Substitutions in a nanobody against FKBP1B

Target, peptidyl-prolyl cis-trans isomerase FKBP1B: MGVEIETISPGDGRTFPKKGQICVVHYTGMLQNGKKFDSSRDRNKPFKFRIGKQEVIKGFEEGTAQMSLGQRAKLTCTPDVAYGATGHPGVIPPNATLIFDVELLSLE

Starting nanobody binder, numbered sequentially rather than by an antibody scheme: QLQLVESGGGLVQAGGSMRLSCAASGTISGYIMGWHRQAPGKQRELVAKIYDGSTYYDDSVKGRFTISRDNTKNTVYLQMNSLKVEDTAVYYCAATDLLRPFLKYWGQGTQVTVSS

The predicted pose of the binder on its target:
Amino acid sequence: MGVEIETISPGDGRTFPKKGQICVVHYTGMLQNGKKFDSSRDRNKPFKFRIGKQEVIKGFEEGTAQMSLGQRAKLTCTPDVAYGATGHPGVIPPNATLIFDVELLSLE
Amino acid sequence: QLQLVESGGGLVQAGGSMRLSCAASGTISGYIMGWHRQAPGKQRELVAKIYDGSTYYDDSVKGRFTISRDNTKNTVYLQMNSLKVEDTAVYYCAATDLLRPFLKYWGQGTQVTVSS
């Protein structure tokens, strides 16, 4: 498990994403030095993805799956659950640990 | 689903210039936008990409090609200067959501032919 979760604001503690549901989130992605590389909040548009289908990077999926409805949390994703040794040239460096501030807004 | 349409390709003499455009059906904010090319008999290769003002260029085009974007028009451009015969290819616009690295949206391509 390459994702570490720290609660910023609690959720309901009982409603968790189930495989096949659509998670509706806001997130801000940062490098370990605090540099933001992406944010759904800056676009003023929640991000949707279907959980359990490997649609998104592994750490984001595994971390979100452990969040309850309404929770806001800091996800720390080591490279093995993010972009690995390759990174994403010009955006994510090789071997980068990523930090996501994620809020689980709804499940559909 | 984001749809991408390239334009601006054609025939140009070596040493010349050409500007490609890629119009998107929706907002391109939040996507990594890029240009790829495929020469006959070769695999598609990355030429340039742009994300939030940061750019990346393949070594073969550095100093000759410039990628840019206009978020208000949802359009990405590739300015190609000092064109060489080896730049001849079909050029494809691409968009990748950062969190969805395995899903890429592609245009249909525009032919660029550089004659000597």

Every structure here is a computed model, and every binding outcome is predicted from those models, not measured.

1. Q: In the binder's CDR3, Leu98 lies against target Phe37, Asp38, Tyr83, His88, Val91 and Ile92, while Leu99 nestles among target Tyr27, Phe47, Ile57, Phe60 and Phe100. How does a mutant with Leu98Trp and Leu99Thr compare with the starting baseline? A: It ranks lower, and the model cannot place it reliably on the target. Tryptophan may be too bulky, or threonine too small and polar for its hydrophobic surroundings, but their effects cannot be separated.

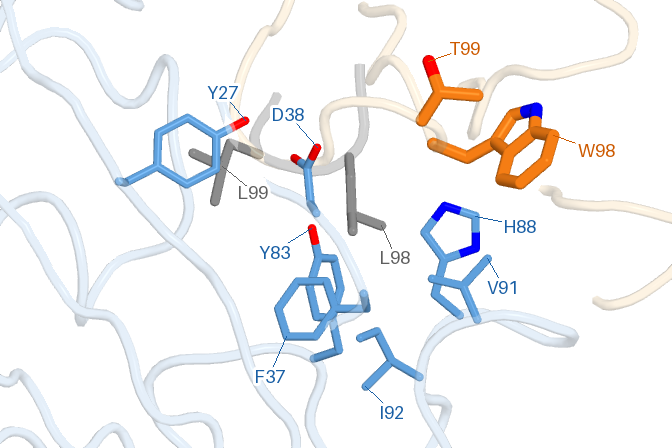
Leu98Trp and Leu99Thr, with old side chains in gray, new ones in orange, and target residues including Tyr27, Phe37 and Tyr83 in blue. Each close-up shows one of several predicted models, with close polar atoms joined by dashes; the text follows the consensus of the predictions, so the two can differ.

2. Q: Binder Ser54 in CDR2 grazes target Gly90, and binder Leu99 occupies the aromatic pocket, its backbone hydrogen-bonded to that of target Ile57. What follows from Ser54His with Leu99Phe? A: Predicted binding is reduced, and the mutant's position is uncertain. A ring might seem to suit an aromatic pocket, but phenylalanine is larger and more rigid than leucine and may not fit. The histidine could also contribute.

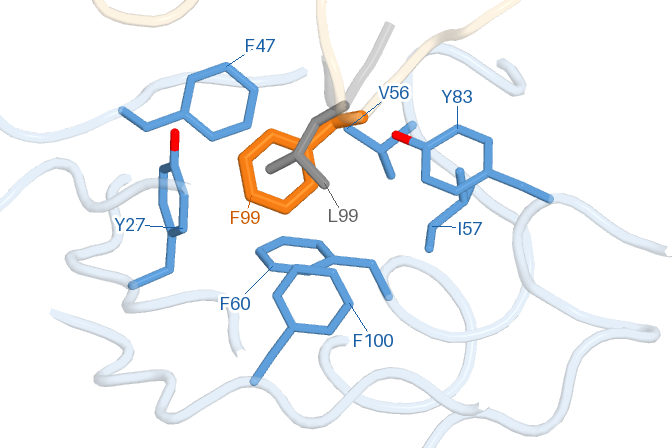
Leu99Phe among target residues including Tyr27, Phe47, Phe60 and Phe100.

3. Q: Binder Ile32 in CDR1 rests on target His88, and binder Asp97 in CDR3 sits near target Asp38. What do Ile32Val and Asp97Ile do together? A: The mutant comes out far ahead in the prediction and becomes the baseline. Val32 keeps the His88 contact, and Ile97 brushes target Phe47. Relief of repulsion between the two aspartates is a plausible reason, although neither substitution is tested alone.

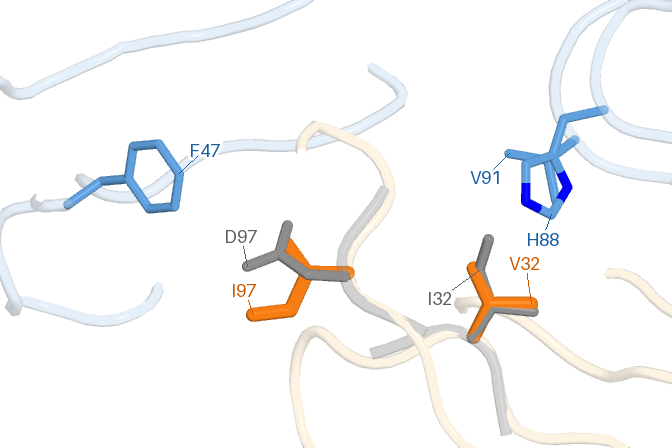
Ile32Val and Asp97Ile with target Phe47, His88 and Val91.

4. Q: Binder Tyr51 in CDR2 touches target Val91 and hydrogen-bonds to target Asp38 and the Phe37 backbone. Binder Arg100 in CDR3 leans on target Phe47 and hydrogen-bonds to the Lys48 backbone. How do Tyr51His and Arg100Tyr fare? A: Predicted affinity is much lower, and no dependable arrangement emerges. Either substitution could disrupt those hydrogen bonds, so the loss cannot be assigned to one.

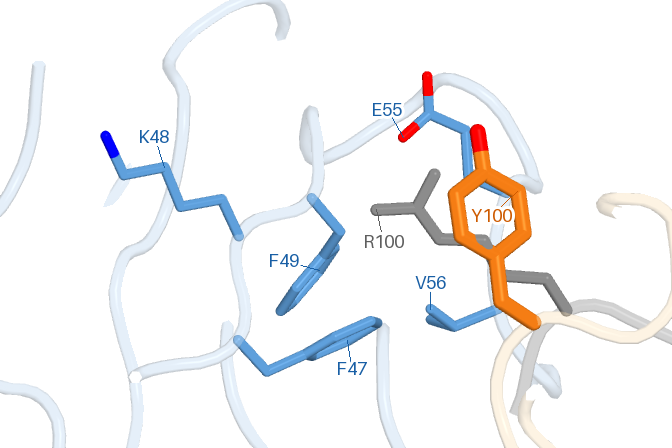
Arg100Tyr beside target residues including Phe47, Lys48 and Glu55.

5. Q: Binder Tyr56 in CDR2 lies against target Pro89. What happens when Tyr56Phe removes its hydroxyl? A: Predicted binding is essentially unchanged, and the baseline keeps tyrosine. Phe56 contacts target Pro89 and Gly90, which suggests that the ring does the packing on this loop and the hydroxyl adds little.

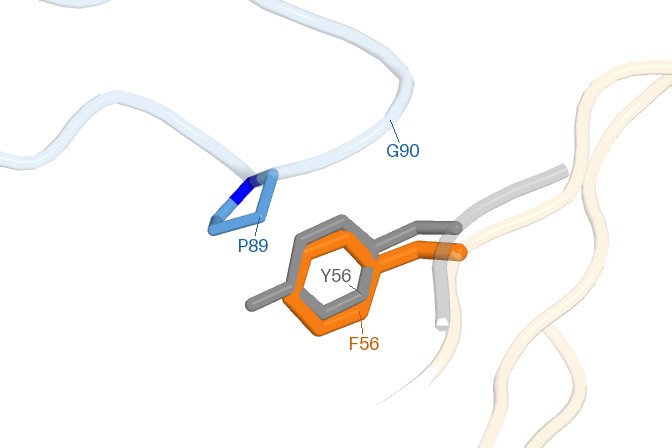
Tyr56Phe with target Pro89 and Gly90.

6. Q: In this baseline, binder Leu98 contacts target Phe37, Asp38, His88 and Val91, with binder Leu99 still in the aromatic pocket. What is the effect of Leu98Val plus Leu99Lys? A: The mutant ranks far lower, with no trustworthy placement. Lysine would bring a charge into a hydrophobic cavity, where shedding water is costly, and valine has less reach than leucine. Either or both may be responsible.

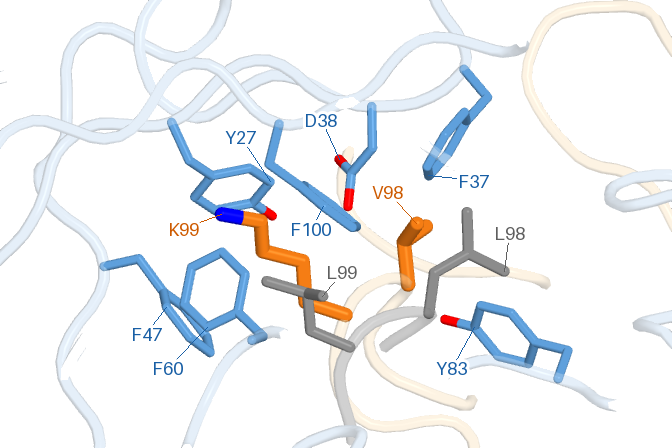
Leu99Lys and Leu98Val laid onto the earlier design's pose, with target residues including Tyr27, Phe37, Phe47 and Phe60.

7. Q: Besides those side-chain contacts, binder Leu98 hydrogen-bonds through its backbone to target Tyr83. How does Leu98Gly alone compare? A: It falls far behind in the prediction, and its contacts cannot be determined. Glycine could in principle keep the backbone bond, so the likely costs are lost hydrophobic packing and a floppier CDR3.

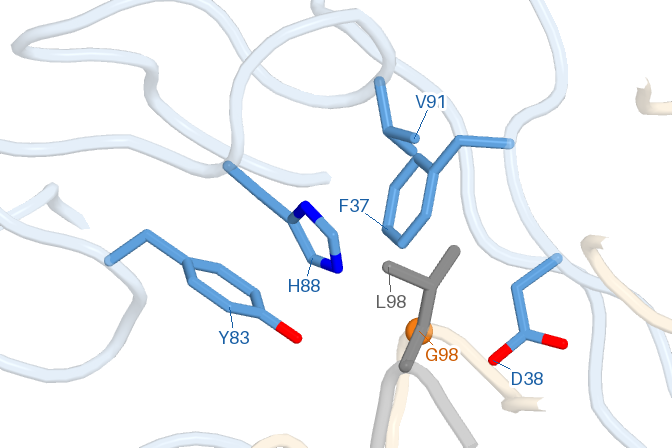
Leu98Gly with target Phe37, Asp38, Tyr83, His88 and Val91.

8. Q: Binder Tyr51 touches target Val91 and hydrogen-bonds to target Asp38 and the Phe37 backbone. What does Tyr51Leu do? A: Predicted binding is improved, and Leu51 joins the baseline. It rests against target Asp38 without the hydrogen bonds, while binder Asp52 now lies near that same negative residue. These contacts do not readily explain the gain. Perhaps the smaller side chain fits more easily, and tyrosine's bonds were worth little more than bonds to water.

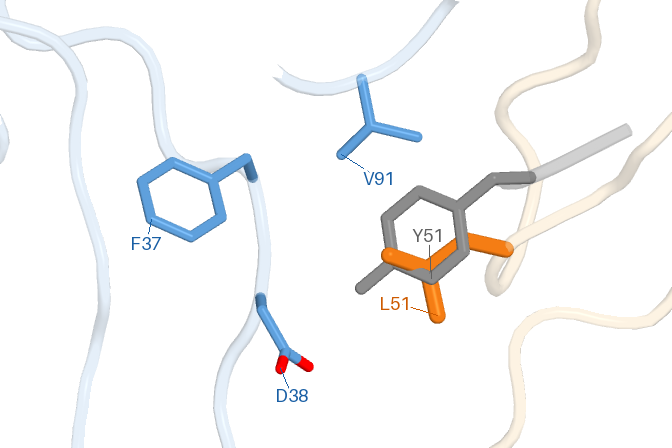
Tyr51Leu with target Phe37, Asp38 and Val91.

9. Q: Binder Leu99 is surrounded by target Tyr27, Phe47, Ile57, Phe60 and Phe100. Where does Leu99Arg rank? A: Far lower than the baseline, and the model settles on no clear complex. Arginine can interact well with aromatic rings, but here it is probably too long, and its charge too costly to bury.

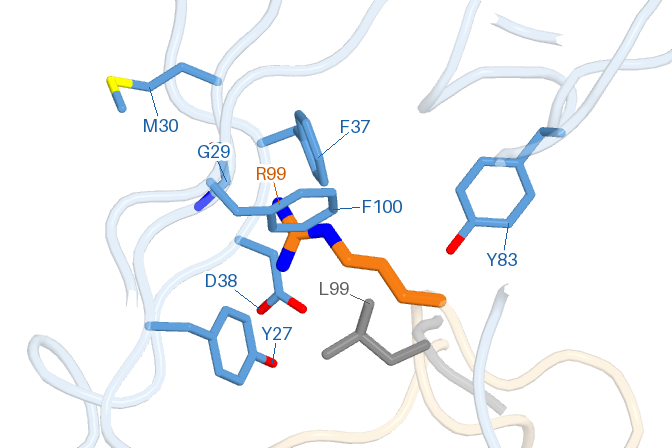
Leu99Arg laid onto the earlier design's pose, with target residues including Tyr27, Phe37, Asp38 and Phe100.

10. Q: Binder Leu99 has the same largely aromatic neighbors on the target. What does Leu99Phe do with binder Ser54 left intact? A: Predicted affinity is much lower, and the binding geometry is unresolved. On this baseline, phenylalanine is harmful by itself. The pocket appears to select for size and shape as well as hydrophobicity.

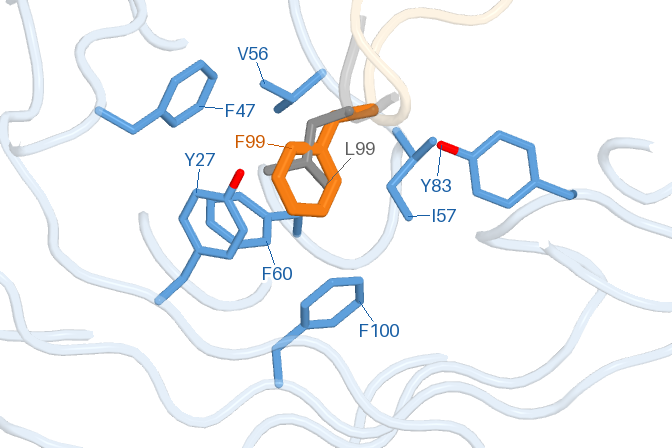
Leu99Phe with target residues including Tyr27, Phe47, Ile57 and Phe60.

11. Q: Binder Arg100 touches target Phe47, hydrogen-bonds to the Lys48 backbone and, in this baseline, forms a salt bridge with target Glu55. How does Arg100Phe fare? A: Predicted binding is greatly reduced, with no reliable picture of the interface. A phenyl ring can supply neither the salt bridge nor the hydrogen bond, which probably outweighs any packing it offers.

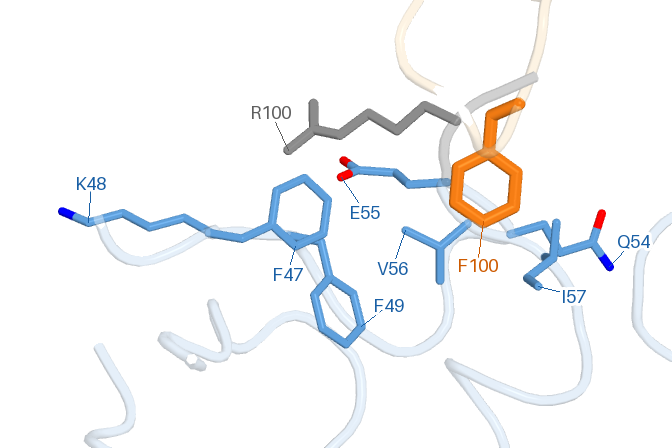
Arg100Phe laid onto the earlier design's pose, with target residues including Phe47, Lys48 and Glu55.

12. Q: Binder Leu98 fits between target Phe37, Asp38, Tyr83, His88, Val91 and Ile92. What comes of Leu98Tyr? A: The mutant comes out far behind in the prediction and cannot be positioned with any certainty. Tyrosine may crowd the site or bury its hydroxyl unfavorably. Taken with the glycine result, this suggests a need for a medium-sized hydrophobic side chain.

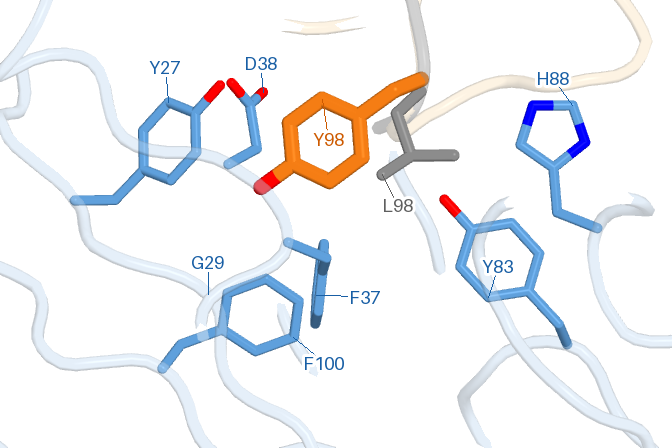
Leu98Tyr with target residues including Phe37, Asp38, Tyr83 and His88.

13. Q: Binder Arg100 pairs with target Glu55 while also engaging target Phe47 and the Lys48 backbone. What happens with the polar, neutral substitution Arg100Gln? A: The mutant ranks lower. Gln100 lies against target Phe47, Glu55 and Val56, but the salt bridge and hydrogen bond are gone, which likely explains the decline. The loss is milder than with phenylalanine, perhaps because a flexible polar chain still suits the site.

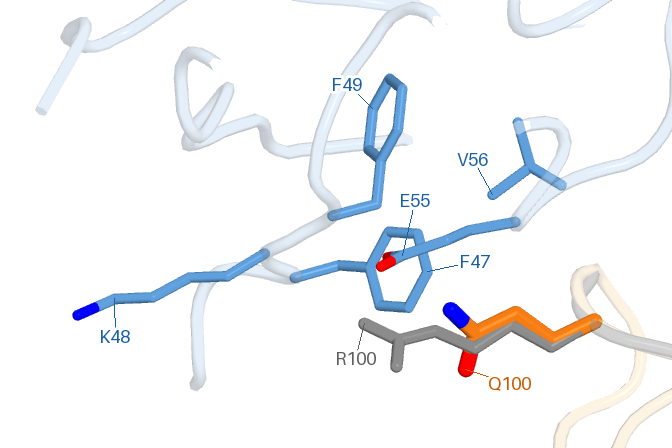
Arg100Gln with target Phe47, Lys48, Phe49, Glu55 and Val56.

14. Q: Binder Thr96 in CDR3 makes only glancing contact with target His88. What is the effect of Thr96Val? A: Predicted affinity is higher, and Val96 is carried into the baseline. It touches His88 just as lightly, so the contacts do not account for the gain. Exchanging a hydroxyl for a methyl may help the binder's own packing and steady CDR3.

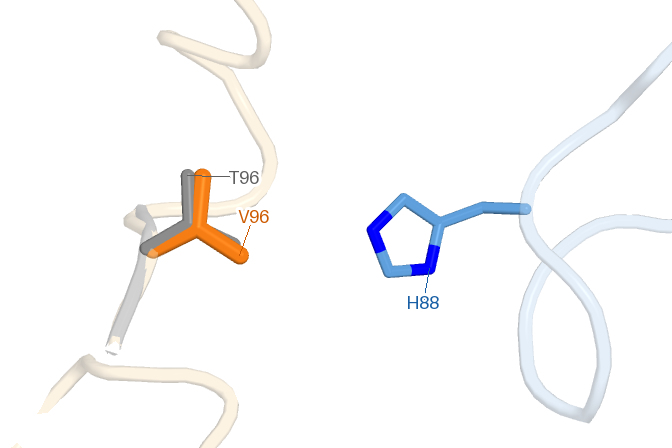
Thr96Val beside target His88.

15. Q: Binder Gly30 in CDR1 just reaches target Arg43. How does Gly30Arg compare? A: It ranks far lower. The new arginine lies against target Arg43, so the added contact brings positive charges together. Repulsion is a likely cause, though CDR1 may also depend on a backbone shape that glycine allows.

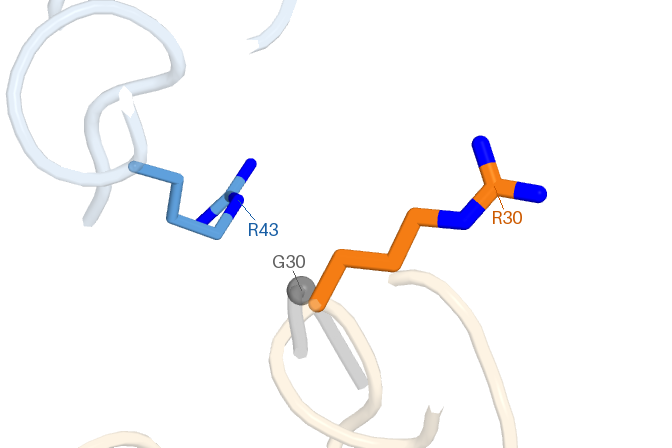
Gly30Arg beside target Arg43.

16. Q: Binder Ser29 in CDR1 skims target Arg43, and binder Tyr56 now rests on target Gly90. What do Ser29Thr and Tyr56Asp do together? A: Predicted binding is sharply reduced. Thr29 makes fuller contact with Arg43 and Asp56 still touches Gly90, but a baseline salt bridge between binder Asp52 and target Arg43 disappears. Losing that bridge or the ring at position 56 could explain the drop, and neither substitution is isolated.

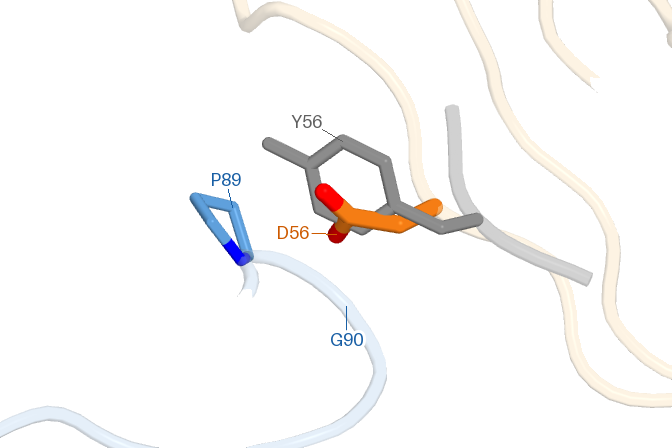
Tyr56Asp with target Pro89 and Gly90.

17. Q: Binder Asp52 in CDR2 lies near the like charge of target Asp38 and forms a salt bridge with target Arg43. What does the charge reversal Asp52Lys do? A: Predicted affinity is far lower, and the model gives no firm placement. Lysine might attract Asp38, but it would break the bridge and face a positive Arg43. The pairing with Arg43 seems to matter more.

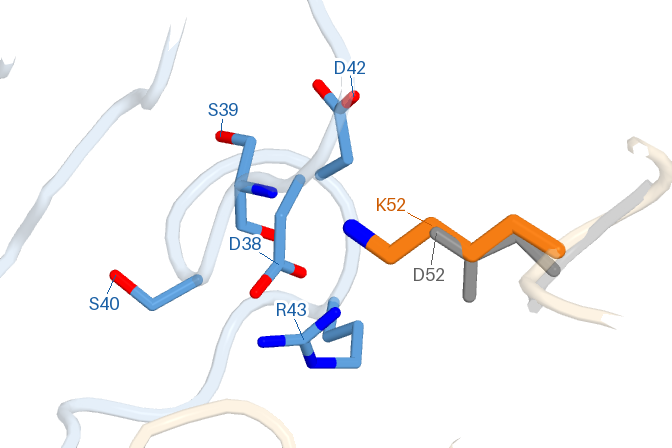
Asp52Lys laid onto the earlier design's pose, with target residues including Asp38, Asp42 and Arg43.

18. Q: Binder Leu99 fills the aromatic pocket and hydrogen-bonds backbone to backbone with target Ile57. How does Leu99Asn, with its similar branching, fare? A: It comes out far behind in the prediction, leaving its contacts unknown. The amide would probably give up bonds to water and find few replacements in the pocket, so a leucine-like outline appears insufficient.

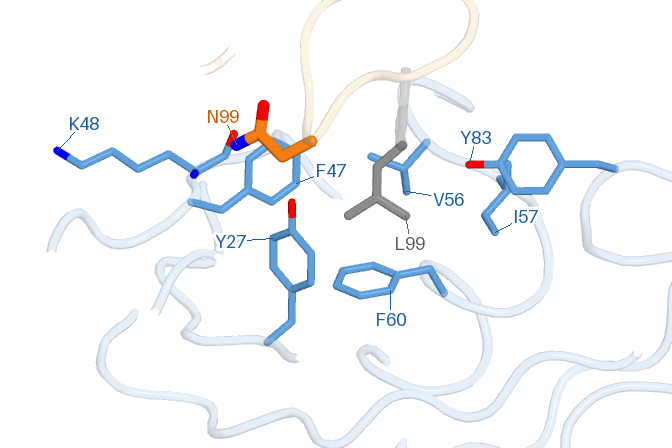
Leu99Asn laid onto the earlier design's pose, with target residues including Tyr27, Phe47, Ile57 and Phe60.

The best design overall carries Ile32Val, Tyr51Leu, Thr96Val and Asp97Ile. It ranks far higher than the starting nanobody, and its interface is modelled with confidence.

Its sequence is: QLQLVESGGGLVQAGGSMRLSCAASGTISGYVMGWHRQAPGKQRELVAKILDGSTYYDDSVKGRFTISRDNTKNTVYLQMNSLKVEDTAVYYCAAVILLRPFLKYWGQGTQVTVSS

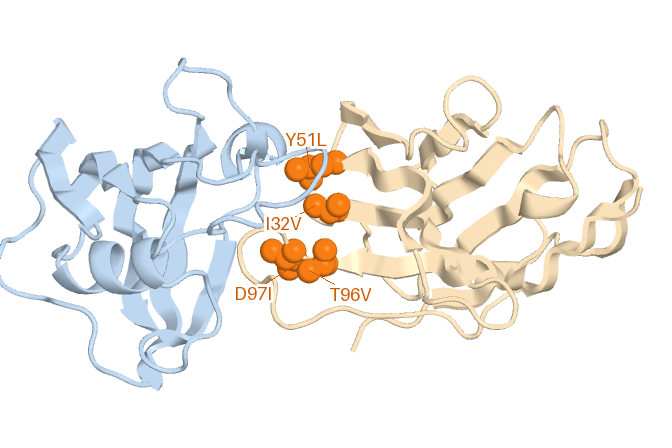
The whole final complex, with the target pale blue, the binder pale orange, and side chains that differ from the start as orange spheres.

Against FKBP1B, the predictions favor an interface built on CDR3. Binder Leu99 fills the pocket of target Tyr27, Phe47, Ile57, Phe60 and Phe100, while binder Leu98 covers the adjoining surface around target Phe37, His88 and Val91. Both also make backbone hydrogen bonds, and every mutant that replaces either leucine ranks lower. Binder position 100 favors arginine, which reaches target Glu55 and the Lys48 backbone. Binder Pro101 contacts target Ile57 and Tyr83, and binder Lys49 hydrogen-bonds to target His88 and the Pro89 backbone, though neither is varied.

Around this core, the predictions favor aliphatic side chains at binder positions 51 and 96, the pair Val32 and Ile97, and an aspartate at 52 facing target Arg43. Tyrosine and phenylalanine serve about equally at 56. They disfavor charged, polar or aromatic replacements for Leu99, removing or enlarging the side chain of Leu98, neutral replacements for Arg100, and positive charges at binder positions 30 or 52, next to target Arg43.